User: The target is glutaredoxin: MELRIYTKTLSSCPQCDLTCREAAKLEGVDVQVFEGIDLPENAHLLEAFKSRPAPLLSAPIVTVHDDEGNEVDSWAGFIPAKIKALA
The starting binder is: SNEEQRELFEKFMDEFGKEILKLDYDELYKIFEEFFRKLYGRNASEEEIKQQAEIMADMVEYIIEQNPDLPPDELVEKLREELYEKLFDNEL

Folding the sequences together gives this model.
Amino acid sequence: MELRIYTKTLSSCPQCDLTCREAAKLEGVDVQVFEGIDLPENAHLLEAFKSRPAPLLSAPIVTVHDDEGNEVDSWAGFIPAKIKALA
Amino acid sequence: SNEEQRELFEKFMDEFGKEILKLDYDELYKIFEEFFRKLYGRNASEEEIKQQAEIMADMVEYIIEQNPDLPPDELVEKLREELYEKLFDNEL
Repeated sequence: MELRIYTKTLSSCPQCDLTCREAAKLEGVDVQVFEGIDLPENAHLLEAFKSRPAPLLSAPIVTVHDDEGNEVDSWAGFIPAKIKALA
Repeated sequence: SNEEQRELFEKFMDEFGKEILKLDYDELYKIFEEFFRKLYGRNASEEEIKQQAEIMADMVEYIIEQNPDLPPDELVEKLREELYEKLFDNEL
């Protein structure tokens, strides 16, 4: 199980910080933090997230992947119930 | 409407902003639970209201924790800005 957290950098993001803090409590989950989703070099990735059938429009963007690398969940913002459910 | 919700939030912060700095988690949770009941009315389930209140209480505690040297008036304005952004202006 892998949790990918895409944080913004150009402004403060308490929800990013809280998401990372809660994710760090998980055992047996590989947590990857990708900074700078709001930076110009990542515009193609942000556009892809925003263009999904269920758009991901706010920071942090979170995706969950099974052991085969398939995305099994995603959300935007700090949602502690979603993070805790991975434990 | 969005304008009514923004006005409710600004009024809430005008009335409770400084008090929020003195509340413990349970008190924060309850004050936000009441706020979200007014904000969403019958458009949100009980579970959704409780989840939003938990998120807001967590955010307030975190923001206060991260700004130990801000004077109270500045800290209330920081809370107002961050919470407004979370509720109304969070698009990347």

Model: All structures and outcomes here are model predictions, untested by experiment.

User: Would E54→V/M59→Q/E91→S in the binder help or hurt the interaction?

Model: Hurt badly, by prediction. On the binder's third helix, E54 forms a salt bridge with target K84, and M59 lies against target Q15 and L18; tail residue E91 touches target L57. The variant has no reliable placement, perhaps because it sheds both charge pairing and nonpolar contact.

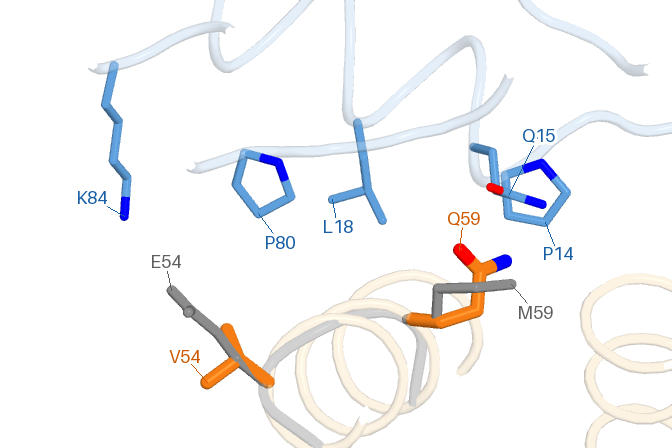
M59→Q and E54→V overlaid on the earlier pose near Q15, L18 and K84, with old side chains gray, new ones orange and target residues blue. In every panel, a dashed line is a polar contact in that particular model; the text goes by what most predictions agree on, which may be fewer bonds.

User: Is the Y62→T/L92→M variant a stronger or weaker binder than the working design?

Model: Much weaker, the model suggests. Y62, on the third helix, covers target P14, L18 and R21 and hydrogen-bonds to D17, a span threonine probably cannot match. Terminal L92 nestles among target K8, L46 and L57 to A59. With both replaced, docking becomes uncertain.

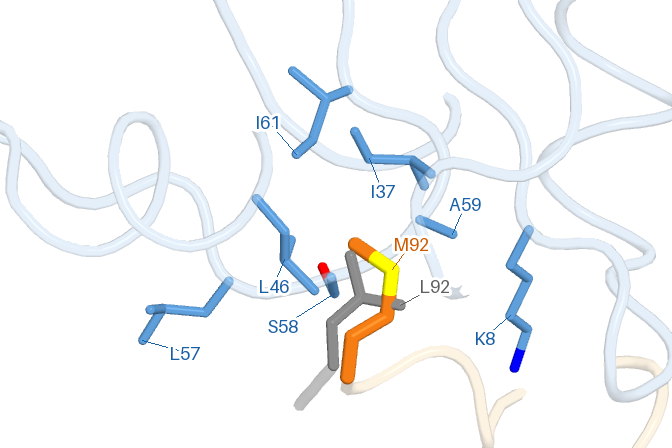
L92→M near target L46, L57 and A59.

User: Is binding lower or higher after I64→V/E91→R/L92→V?

Model: Lower, as computed. R91 only grazes the target. V92 keeps backbone hydrogen bonds to target K50 and L57 but loses contact with K8, while position 64 makes no lasting contact either way. Binder K86 gains a hydrogen bond to target F78's backbone, but Y62 and N90 lose contacts.

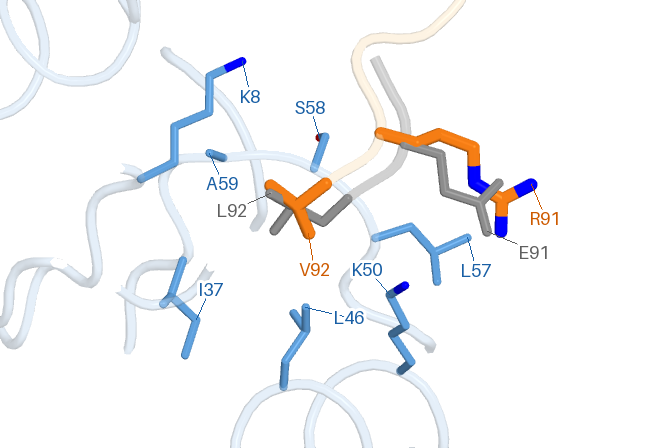
L92→V and E91→R near target K50, L57 and S58.

User: Estimate whether I55→F/E65→Y/E82→L improves, impairs or maintains binding.

Model: It likely impairs it severely, leaving no dependable pose. Binder I55 rests on target P80, E65 pairs with target R21, and E82, on the fourth helix, hydrogen-bonds to target S12 beside P14. Tyrosine cannot form that salt bridge, nor leucine that hydrogen bond.

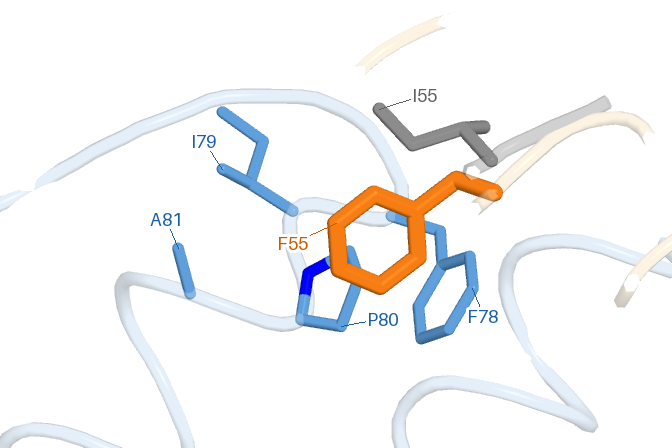
I55→F overlaid on the earlier pose near target F78 and P80.

User: Is I55→V/E82→P a gain or a loss?

Model: Seemingly a heavy loss, with no convincing docking. Valine offers target P80 less surface, while proline cannot hydrogen-bond to target S12 and may distort the binder's fourth helix.

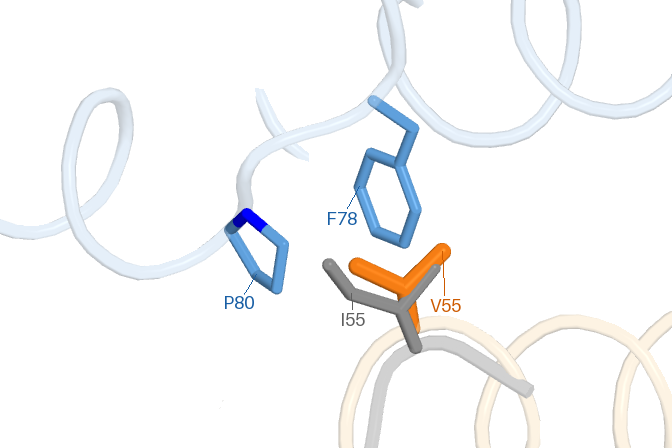
I55→V near target F78 and P80.

User: After E54→D/E65→Y, how well does it bind?

Model: Probably far less well, and its position is unresolved. Both glutamates form salt bridges, with target K84 and R21. Aspartate keeps the charge with less reach and tyrosine drops it, but their effects cannot be separated here.

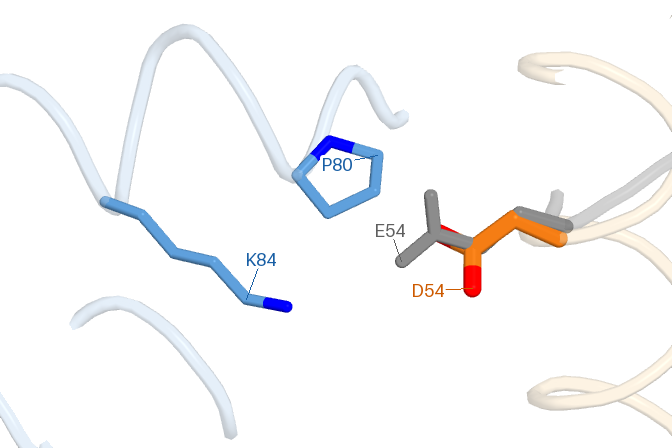
E54→D near target P80 and K84.

User: Would I63→F/E82→D help or hurt?

Model: The prediction is that it hurts greatly, with no settled pose. Binder I63 and E82 both touch target P14. Phenylalanine may crowd that spot, and aspartate may fall short of target S12.

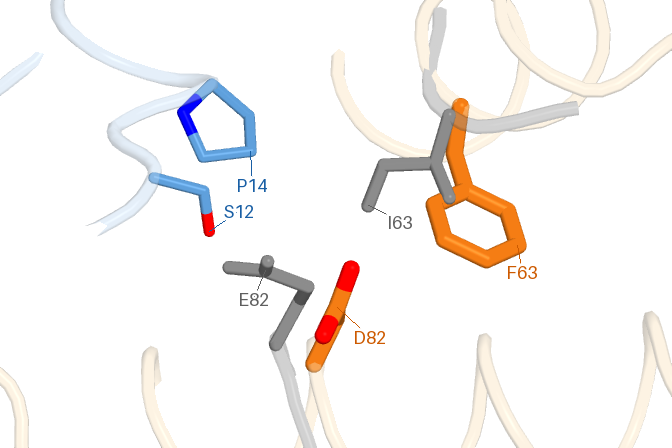
E82→D and I63→F near target S12 and P14.

User: Is Y62→F/E65→R stronger or weaker?

Model: Expected to be far weaker, lacking any trustworthy placement. Phenylalanine has no hydroxyl to offer target D17, and arginine would put a positive charge opposite target R21. Either could be responsible.

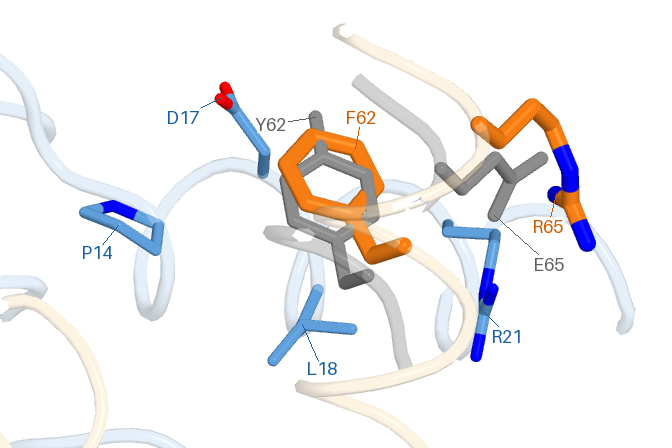
Y62→F and E65→R near target D17 and R21.

User: Is binding lower or higher with D58→Y/D89→N?

Model: Higher in the model, so this becomes the working design. On the third helix, D58 touches only target F78; Y58 also reaches L18, E22 and P80 and hydrogen-bonds to K84. An aromatic ring plausibly suits this largely nonpolar patch. N89, like D89, has no steady contact, though its contribution cannot be excluded. Binder I55 moves from target P80 to F78 and L92 gains target I37, while Y62 loses R21 and I63 loses P14.

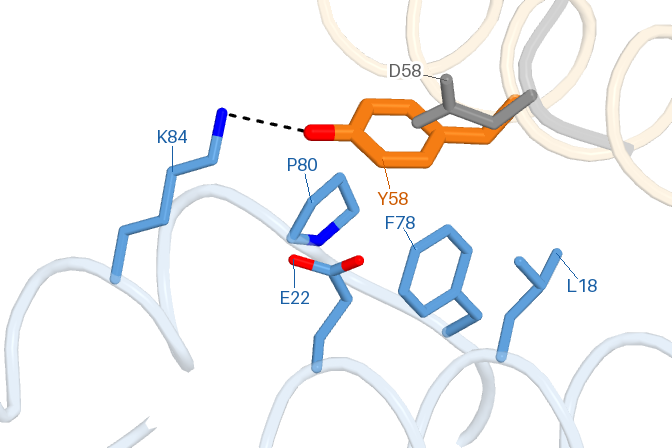
D58→Y among target L18, E22, F78, P80 and K84.

User: Does E54→D/E82→W/E91→Q improve, impair or maintain binding?

Model: It likely impairs it greatly. D54 loses the salt bridge to target K84. W82 lies against target S12 and P14 without the hydrogen bond, suggesting bulk is no substitute for it. Q91 still touches target L57.

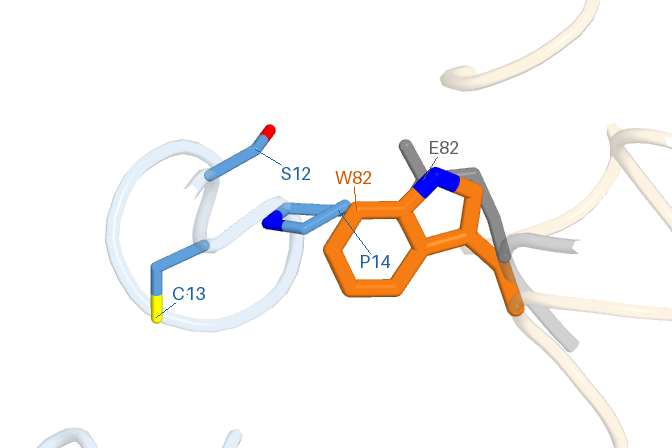
E82→W near target S12, C13 and P14.

User: Do you see Q51→I/Y62→N/E82→K as a gain or a loss?

Model: Apparently a large loss, with no credible pose. Q51, on the third helix, touches target I79. Asparagine at 62 lacks the ring that covers target P14 and L18, and lysine at 82 reverses the charge beside target S12.

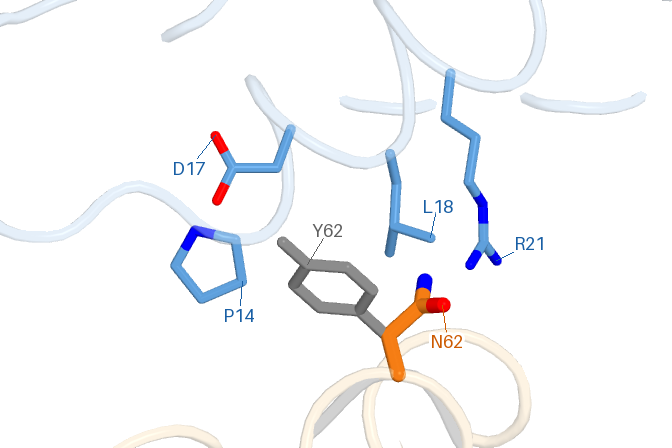
Y62→N overlaid on the earlier pose near target P14, D17 and L18.

User: How well does it bind after E54→D/N90→A/L92→M?

Model: Probably much worse. D54 lets go of the target, A90 loses the tail's hydrogen bond to target Q15, and M92 loses its backbone bond to target K50. Binder Y58 also trades its bond with target K84 for one with E22. The loosening at both sites may add up.

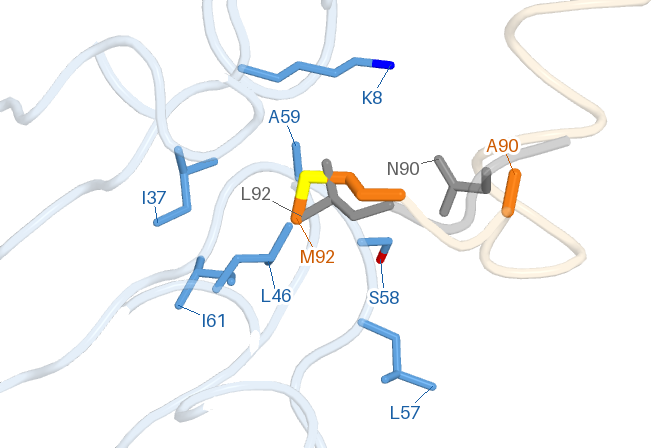
L92→M and N90→A near target L46, L57 and S58.

User: Would E54→R/M59→N/Y62→F help or hurt?

Model: Hurt considerably, according to the model, which cannot place it with confidence. Arginine may repel target K84, asparagine is shorter and more polar than the methionine against target P14, Q15 and L18, and phenylalanine forfeits the bond to target D17.

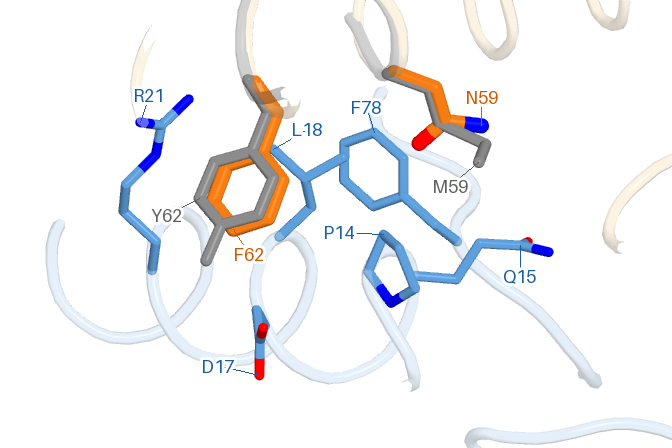
Y62→F and M59→N overlaid on the earlier pose near target P14, D17 and L18.

User: Is Q51→E/E54→D stronger or weaker than the working design?

Model: Neither; it is predicted to be about on par and is not kept. E51 only brushes target I79, and D54 skims target P80 without the K84 salt bridge. That bridge therefore looks dispensable here, so the earlier losses involving E54→D may owe more to the accompanying replacements.

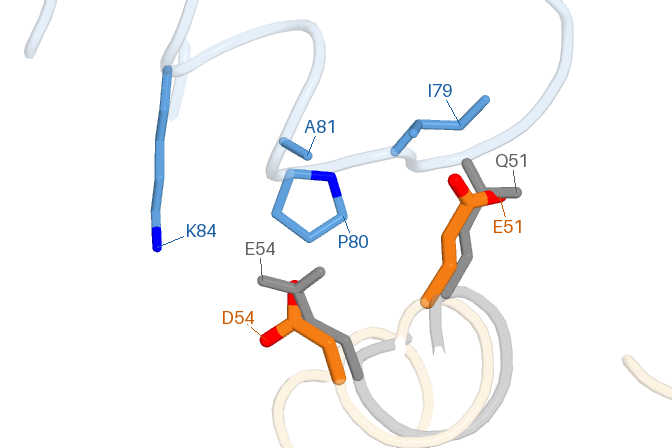
E54→D and Q51→E near target I79, P80 and K84.

User: Is binding lower or higher after F36→V/E47→A/L92→V?

Model: Computed binding is higher, and all three replacements carry forward. Positions 36 and 47, on the second and third helices, have no steady target contact before or after. V92 touches less of the target than leucine but keeps its backbone bonds to K50 and L57. Binder I55 takes over target Q15 from M59. These contacts do not explain the gain, and L92→V also appeared in a weaker variant, so it cannot take the credit alone.

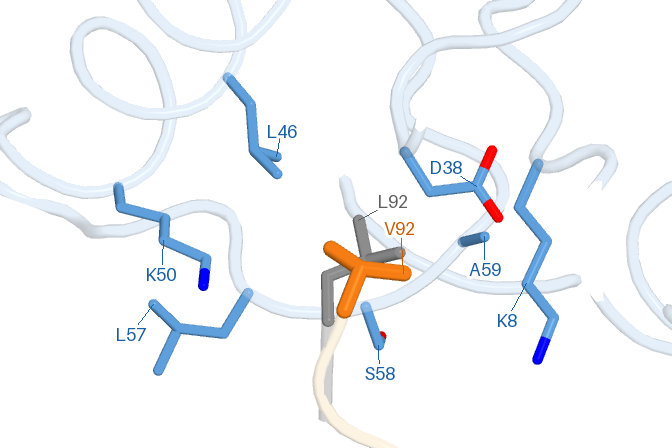
L92→V near target K8, L46, K50 and L57.

User: What is your estimate for Y58→F/E82→L/E91→L?

Model: It likely impairs binding sharply, and the pose shifts. F58 keeps only target F78, losing L18, P80 and the K84 hydrogen bond. L82 gives up target S12 and hardly reaches P14, while L91 stays on target L57. The lost hydrogen bonds may have held the helices in place.

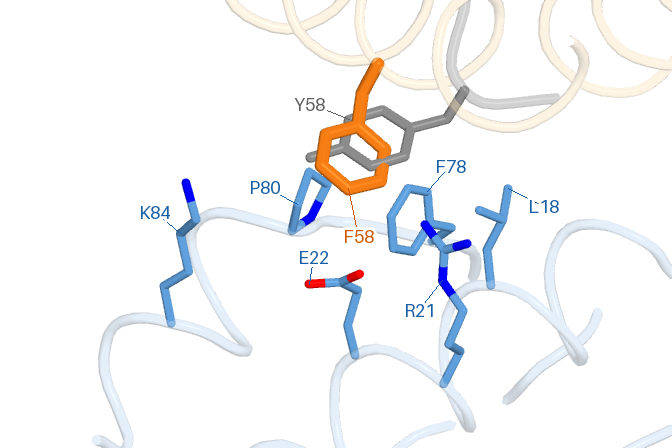
Y58→F near target L18, F78, P80 and K84.

User: Is Q51→R/E54→D/Y62→L a gain or a loss?

Model: Seemingly a major loss. R51 still touches target I79, and D54 only grazes P80. L62 keeps target P14 and L18 but loses D17, which binder Q66 picks up. Y58 also loses target P80 and K84, so weakened contacts at both 58 and 62 may be the cause.

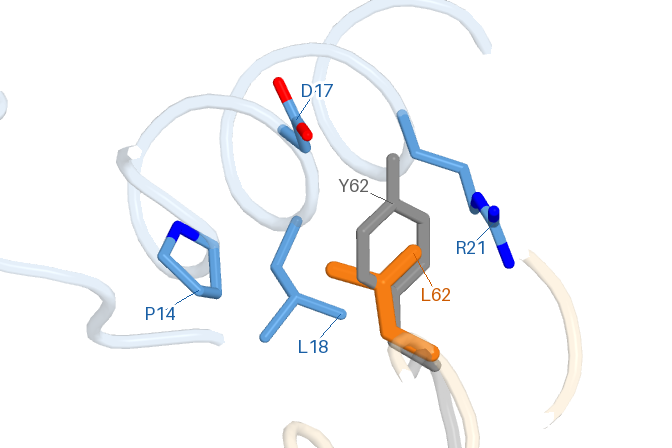
Y62→L near target P14, D17 and L18.

User: And how well does it bind after E82→D/E91→F?

Model: Probably far less well. F91 retains target L57, whereas D82 touches target P14 but no longer bonds to S12. That points to glutamate's reach mattering, though F91 may contribute.

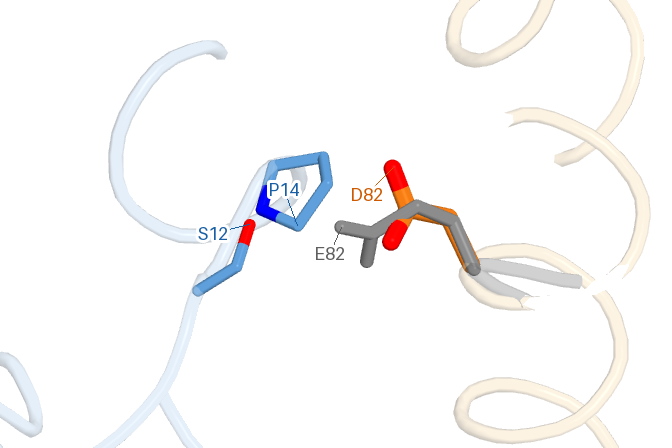
E82→D near target S12 and P14.

User: Which design is best overall, and what does this target want?

Model: The best carries F36→V/E47→A/D58→Y/D89→N/L92→V and is predicted to bind far better than the start, with a confidently modelled interface: SNEEQRELFEKFMDEFGKEILKLDYDELYKIFEEFVRKLYGRNASEAEIKQQAEIMAYMVEYIIEQNPDLPPDELVEKLREELYEKLFNNEV

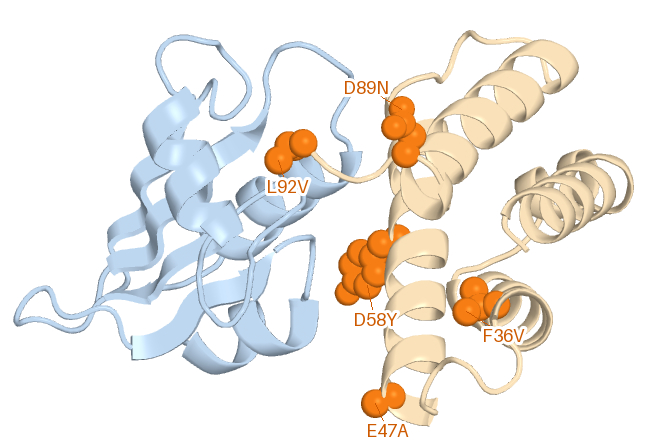
The final complex, with the target pale blue, the binder pale orange and changed side chains as orange spheres.

The predictions favor tyrosines at binder positions 58 and 62, each combining nonpolar contact with a hydrogen bond: Y58 covers target L18, F78 and P80 and bonds to K84, while Y62 covers target P14 and L18 and bonds to D17. They also favor glutamate at 82 for target S12 and at 65 for target R21, nonpolar I55 and M59 against target F78 and P14, and valine or leucine at 92, with its backbone bonded to target K50 and L57. Positions 51 and 54 appear more tolerant.

They argue against removing either tyrosine's hydroxyl, shortening or replacing E82, or losing the negative charge at 65. Every variant changes several residues, so each of these preferences remains an inference.